Side-chain preferences of a minibinder against a Caulobacter putative ester cyclase

A phenylalanine next to a glycine on one helix marked this site on the putative ester cyclase from Caulobacter, placing an aromatic ring beside a spot with no side chain. Acidic residues shared that helix, and neighbouring strands and loops added nonpolar and charged groups.

Target sequence: MGTMMTAADPAFAPSDEAVVRAFIDQAWNKGDYRHLPSQLAPVVTLHFHGKDIPLRVEDMIGFVERFRNAFADFNWQVDEAVSQGGTVAMRTTFSGTMTGSFDGHPPNGKQMRVSFQLFAHVRDGRIQELWEEYDVAGMRRQLGLEP

Starting binder, 94 residues: GLELAKNLAKTFGLDLDSPEAQKLYKVVEKAYEAAEDPDITDEEFIAMAKEEAQEYAEYALEIAKKRGDKRFNAKRMAGALYMFIIMKEIEVKS

Modelled complex:
């Protein structure tokens, strides 16, 4: 009779949705990057605004820090999620107050709140591929940033 | 702009008059020119962005070594600059 693994076993693998939620919470909402090497494939393809952008862990940290450095109160809220067959789909919201520099623009105290759509392919407990979209121009208008 | 490049240099903790800041300004200028070039493909832009970010980070690492700055993280700087360049193209084209 074989030993059954339980949820309390530290080797128990989280669900695909749980991997994506932990990625959002730990790296994006808390700035805790220690788990990224286990949450991400060595290179994750980010599909964003029609581009296919290869990201190593350090590139992902750069993307996260772009927001966290600019918005001390940065928050990525998962509003709805469904998952099946290695695909996780989420309707989410970004929000923050521009208390730091963003893309070279000095802080201005303005707020942003944007809808952010996410699809992830997860395999073997690691995010392999991400489709992400938010209204970049709309966020810039909320923040008063001119093209 | 030069103002955006100077603010990026501040984010990286650079002395704005240093050689490493001056080199960063040139990288940002190249990113602007490439983002506005109608003949550059997205694939070419992404490849240029990765190469420029890596080359700058390696240059900055050599400066950090001469300074004895043990906290400098070249990979983190490369990632930050790569994403800055990528997002600049998206801003220009959006």
């Amino acid at each position: 009779m074989g030993t059954m693994m339980t949820a309390a076993d530290p080797a128990f693998a989280p669900s695909d949705e749980a991997v994506v939620r932990a990625f959002i919470d730990q790296a994006w909402n808390k700035g805790d990057y220690r788990h990224l090497p286990s949450q991400l494939a060595p290179v994750v393809t980010l599909h964003f605004h029609g581009k296919d952008i290869p990201l190593r862990v350090e590139d992902m940290i750069g993307f996260v820090e772009r927001f966290r450095n600019a918005f001390a109160d940065f928050n990525w809220q998962v509003d709805e999620a469904v998952s099946q067959g290695g695909t996780v789909a989420m309707r989410t919201t970004f929000s923050g107050t521009m208390t730091g520099s963003f893309d070279g623009h000095p802080p201005n105290g303005k707020q942003m709140r944007v809808s952010f759509q996410l699809f992830a392919h997860v395999r073997d407990g690691r995010i392999q591929e991400l489709w992400e979209e938010y209204d970049v121009a709309g966020m810039r208008r909320q923040l008063g940033l001119e093209p | 702009g030069l103002e955006l490049a100077k603010n990026l240099a501040k984010t990286f903790g650079l002395d704005l008059d240093s050689p490493e800041a001056q080199k960063l300004y040139k990288v940002v200028e190249k990113a602007y020119e490439a983002a506005e070039d109608p003949d550059i493909t997205d694939e070419e832009f992404i490849a240029m962005a990765k190469e420029e970010a890596q080359e700058y980070a390696e240059y900055a690492l050599e400066i950090a070594k001469k300074r004895g700055d043990k906290r400098f993280n070249a990979k983190r700087m490369a990632g930050a600059l790569y994403m800055f360049i990528i997002m600049k193209e998206i801003e220009v084209k959006s």

The binder's fourth helix lay across the site, with Met83 against that pair, target Gly62 and Phe63. Its third helix ran beside the target's Lys51 to Asp59 stretch, and its first helix met the target's Gly104 loop. Every structure and every effect on binding described here came from a computational prediction and was not measured in an experiment. Each mutant was compared with the template, the best design up to that point.

1. Met83 to Arg, in the fourth helix, was strongly disfavored by the calculation. The methionine had rested against target Leu55, Gly62 and Phe63, whereas the mutant could not be placed reliably. Burying a charge in this nonpolar patch was the likely cost.

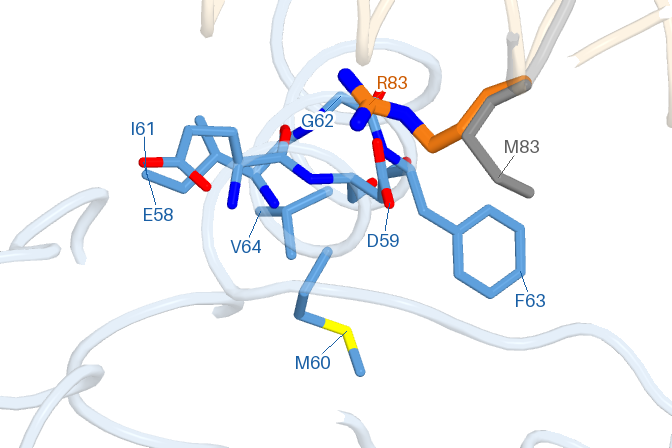
Met83 to Arg, overlaid on the template's pose near target Asp59, Gly62 and Phe63, with the old side chain gray, the new one orange and target residues blue. In every panel, a dashed line is a polar contact in that particular model; a bond that most other predictions lack is treated as absent in the text.

2. Thr11 to Gln with Lys75 to Tyr made predicted binding much weaker. In the first helix, Gln11 reached target Ser101 and hydrogen-bonded to the Gly104 backbone, while Tyr75, in the fourth, still touched target Glu58. However, the binder shifted and its Asp42 lost packing against target Lys51. Removing a positive charge beside the glutamate may have hurt, but neither mutation was tested alone.

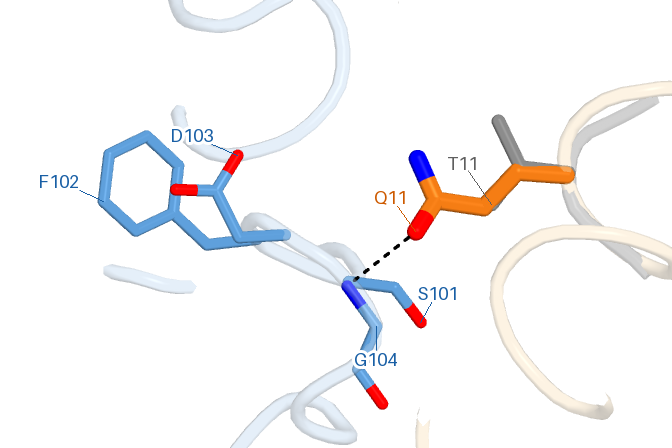
Thr11 to Gln beside the target loop from Ser101 to Gly104.

3. Asp42 to Arg with Met83 to Tyr came out far behind in the prediction. No dependable binding mode emerged. Asp42, in the third helix, had formed a salt bridge with target Lys51, which arginine would be expected to repel, and tyrosine may have been too bulky beside target Phe63.

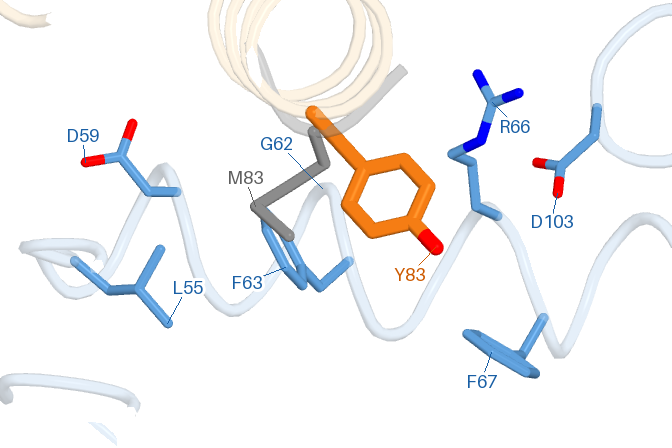
Met83 to Tyr among target Leu55, Gly62, Phe63 and Arg66.

4. Leu4 to Arg with Gln54 to Asp gave higher predicted affinity, and both mutations entered the template. In the first helix, Arg4 kept the leucine's contacts with target Gly104 and His105 and added a hydrogen bond to the Asp103 backbone, despite lying near target Arg140. In the third, Asp54 formed a salt bridge with target Arg56, which glutamine had only grazed. Either gain could have outweighed the loss of the bridge between binder Lys50 and target Asp59.

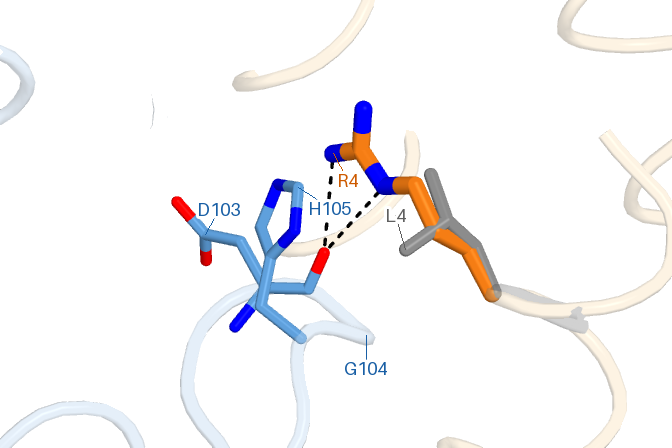
Leu4 to Arg beside target Asp103, Gly104 and His105.

5. Arg76 to Trp with Met83 to Leu was heavily disfavored, and the calculation settled on no trustworthy arrangement. Arg76, in the fourth helix, had lain along target Tyr33 and Ile61 while pairing with Glu65. Tryptophan could not supply that charge, although the leucine's different shape may also have mattered.

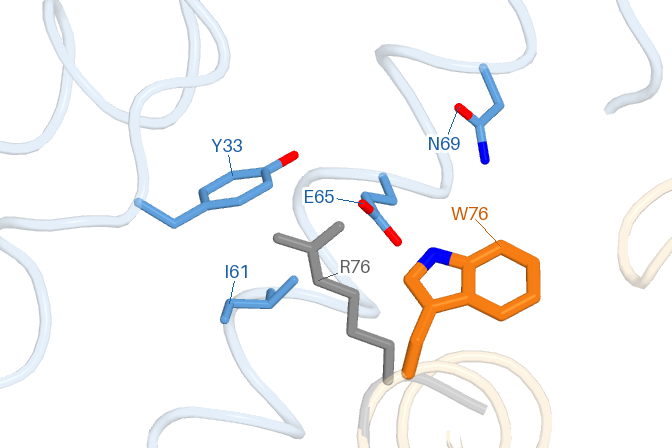
Arg76 to Trp, overlaid on the template's pose near target Tyr33, Ile61 and Glu65.

6. With Lys50 to Tyr and Met87 to Gln, predicted affinity was much lower. Tyr50, in the third helix, gained hydrogen bonds to target Asp59 and the Pro54 backbone. Gln87, in the fourth, hydrogen-bonded to target Arg66 but gave up the methionine's contact with target Phe48, and binder Ile90 parted from target His49. The new polar contacts apparently did not repay the lost nonpolar packing.

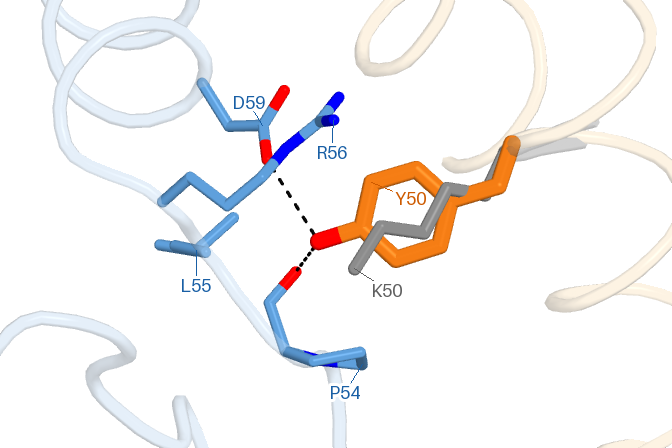
Lys50 to Tyr beside target Pro54, Arg56 and Asp59.

7. Lys50 to Arg alone came out ahead in the prediction and was carried forward. Like the lysine, Arg50 lay against the similarly charged target Arg56, but it also restored the salt bridge to target Asp59, probably through its longer reach. Binder Met83 regained contact with target Gly62 as well.

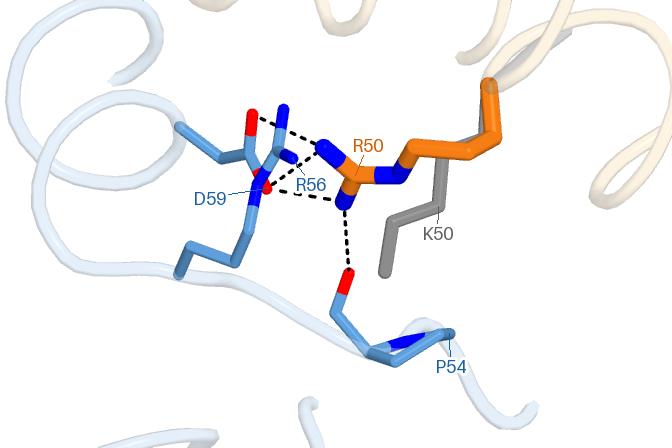
Lys50 to Arg with target Pro54, Arg56 and Asp59.

8. Gly79 to Met, in the fourth helix, left predicted binding far weaker. The glycine had scarcely met target Glu58, Asp59 and Gly62. Methionine pressed against the acidic pair, but binder Lys75, Arg76 and Met83 lost touch with target Glu58, Ile61 and Gly62, respectively. The added bulk seemed to wedge the helices apart.

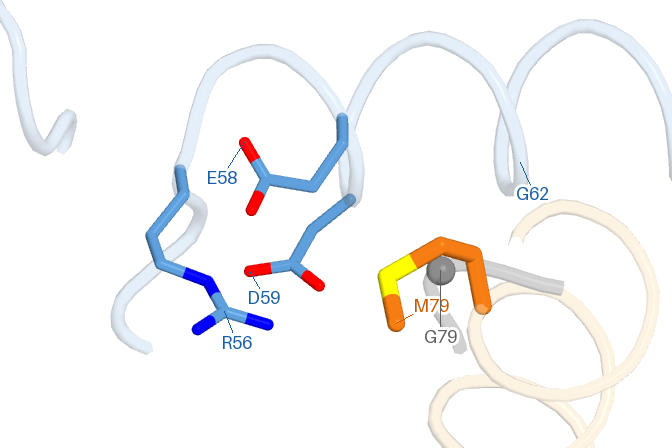
Gly79 to Met facing target Glu58, Asp59 and Gly62.

9. Arg4 to Lys with Arg76 to Tyr was disfavored by the calculation. Lys4 stayed against the target loop but lacked the hydrogen bond to its Asp103 backbone. Tyr76 retained target Ile61 while losing Tyr33 and the Glu65 salt bridge. Each mutation removed a polar interaction made by arginine, so either could have contributed.

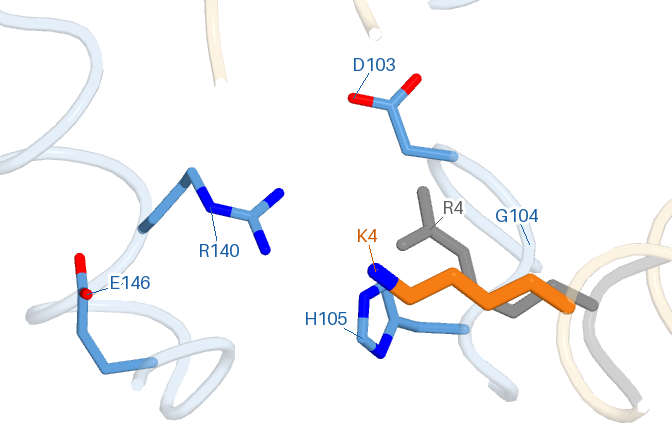
Arg4 to Lys near target Asp103, Gly104, His105 and Arg140.

10. Arg4 to Leu with Met87 to Leu left predicted affinity about the same, and the template was kept. Leu4 lost the arginine's contacts with target Asp103 and His105, whereas Leu87 held on to target Phe48 and Arg66 and added Phe63. A loss and a gain may have cancelled, or both mutations may have mattered little.

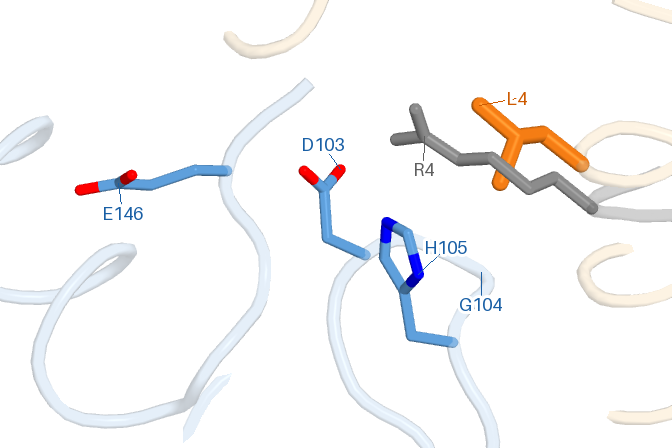
Arg4 to Leu beside target Asp103, Gly104 and His105.

11. Arg50 to Phe fell far behind in the prediction. The ring lay against target Pro54 and Arg56 and removed a close approach of positive charges, but it could not pair with target Asp59. That salt bridge appeared to be worth more than the packing that replaced it.

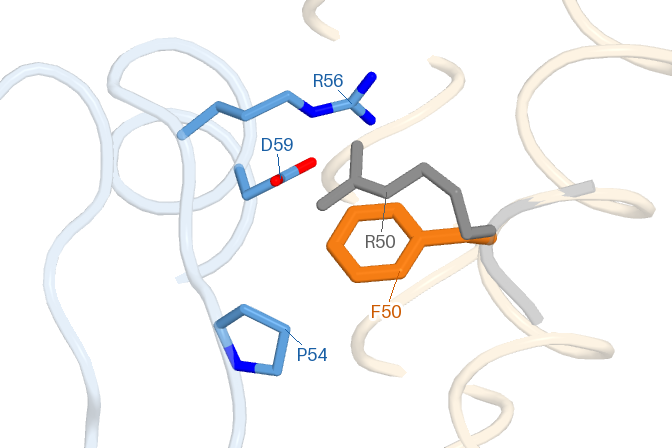
Arg50 to Phe among target Pro54, Arg56 and Asp59.

12. After Ile46 to Met and Tyr82 to Leu, predicted binding was weaker. Tyr82, in the fourth helix, had contacted target Ile53 and Asp59 and hydrogen-bonded to the Pro54 backbone; leucine, shorter and without a hydroxyl, hardly reached the target. Met46, in the third helix, kept target Ile53 but lost Pro54. Together they probably loosened the packing on this strand.

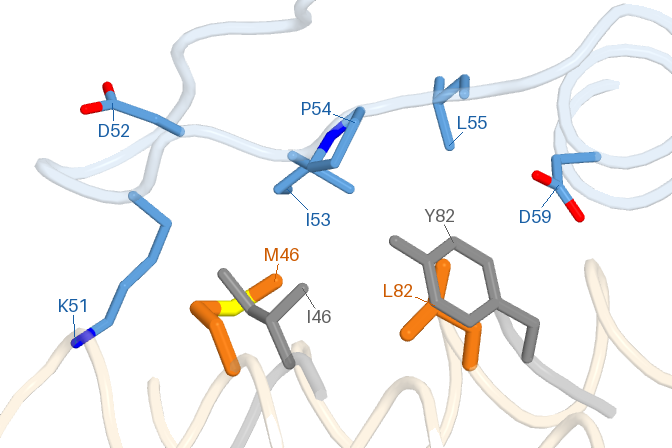
Tyr82 to Leu and Ile46 to Met around target Ile53, Pro54, Leu55 and Asp59.

13. Met83 to Val with Glu89 to Tyr was favored by the calculation, and this mutant became the template. Val83 kept target Gly62 and Phe63 and exchanged Leu55 for Asp59. Further along the fourth helix, Tyr89 touched target Lys51, as the glutamate had. A compact valine may have suited the close approach of the helices, or the ring may have covered the lysine's carbon chain better; the contacts did not settle which.

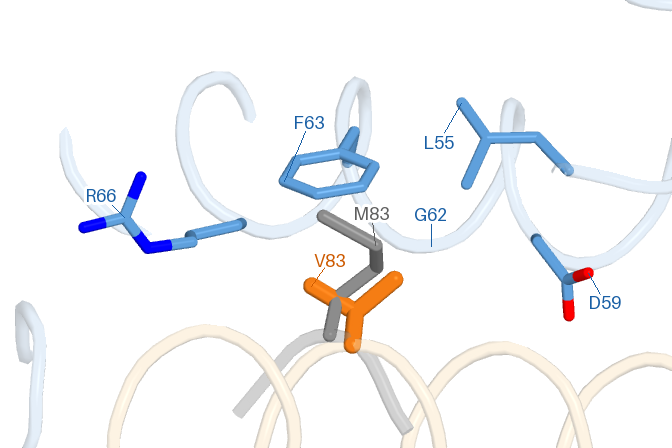
Met83 to Val among target Leu55, Asp59, Gly62 and Phe63.

14. Arg50 to Lys with Met87 to Glu lowered predicted affinity. Lys50 kept the salt bridge to target Asp59 this time, which cast suspicion on position 87 without isolating it. Glu87 paired with target Arg66, but it lost Phe48 and brought a negative charge close to target Asp103.

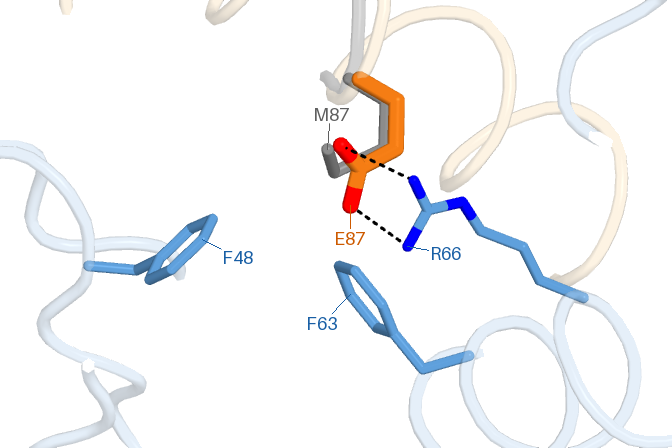
Met87 to Glu beside target Phe48, Phe63 and Arg66.

15. Ile46 to Asn with Ser94 to His came out behind in the prediction. Asn46 traded nonpolar contact with target Pro54 for a hydrogen bond to the Asp52 backbone. At the binder's C terminus, His94 settled against target His49, which serine had only brushed. These additions seemingly failed to make up for the isoleucine's packing.

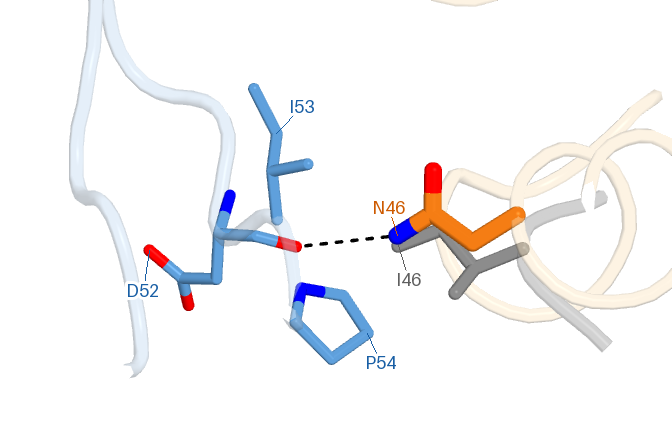
Ile46 to Asn beside target Asp52, Ile53 and Pro54.

The best design was mutant 13, which came out far ahead of the start in the prediction. It carried Leu4 to Arg, Lys50 to Arg, Gln54 to Asp, Met83 to Val and Glu89 to Tyr, and its interface was modelled with confidence.

Final sequence: GLERAKNLAKTFGLDLDSPEAQKLYKVVEKAYEAAEDPDITDEEFIAMAREEADEYAEYALEIAKKRGDKRFNAKRMAGALYVFIIMKYIEVKS

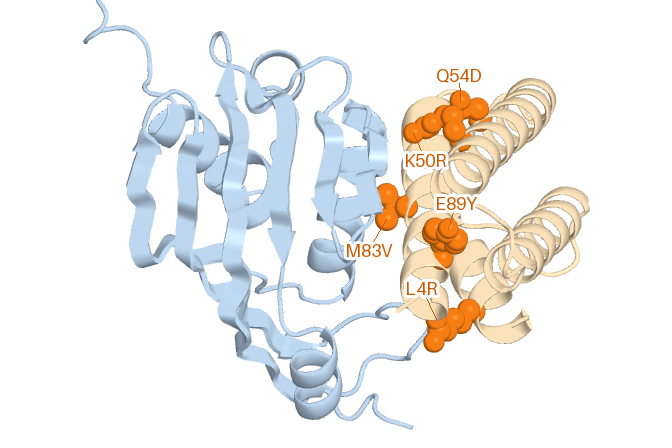
The final complex, with the target pale blue, the binder pale orange and the side chains that differ from the start as orange spheres.

Against this target, the predictions favored a close-fitting fourth helix with a nonpolar centre. That meant glycine at binder position 79, valine or methionine at 83 against target Gly62 and Phe63, and methionine or leucine at 87 against target Phe48. Binder Tyr82 and Ile46 covered the target strand at Ile53 and Pro54. Binder Ile86 and Ile90 extended that nonpolar face but were never varied.

Around the centre, the predictions favored complementary charges, most clearly binder Arg50 with target Asp59. Binder Asp42, Asp54 and Arg76 paired with target Lys51, Arg56 and Glu65, respectively, although their support, like that for binder Arg4, Lys75 and Tyr89, came only from double mutants. The calculation disfavored bulk at 79, a positive charge at 83 and an aromatic ring at 50. It also disfavored the combinations that put rings at 75 or 76, or polar side chains at 46 or 87, even where these brought a new hydrogen bond or salt bridge.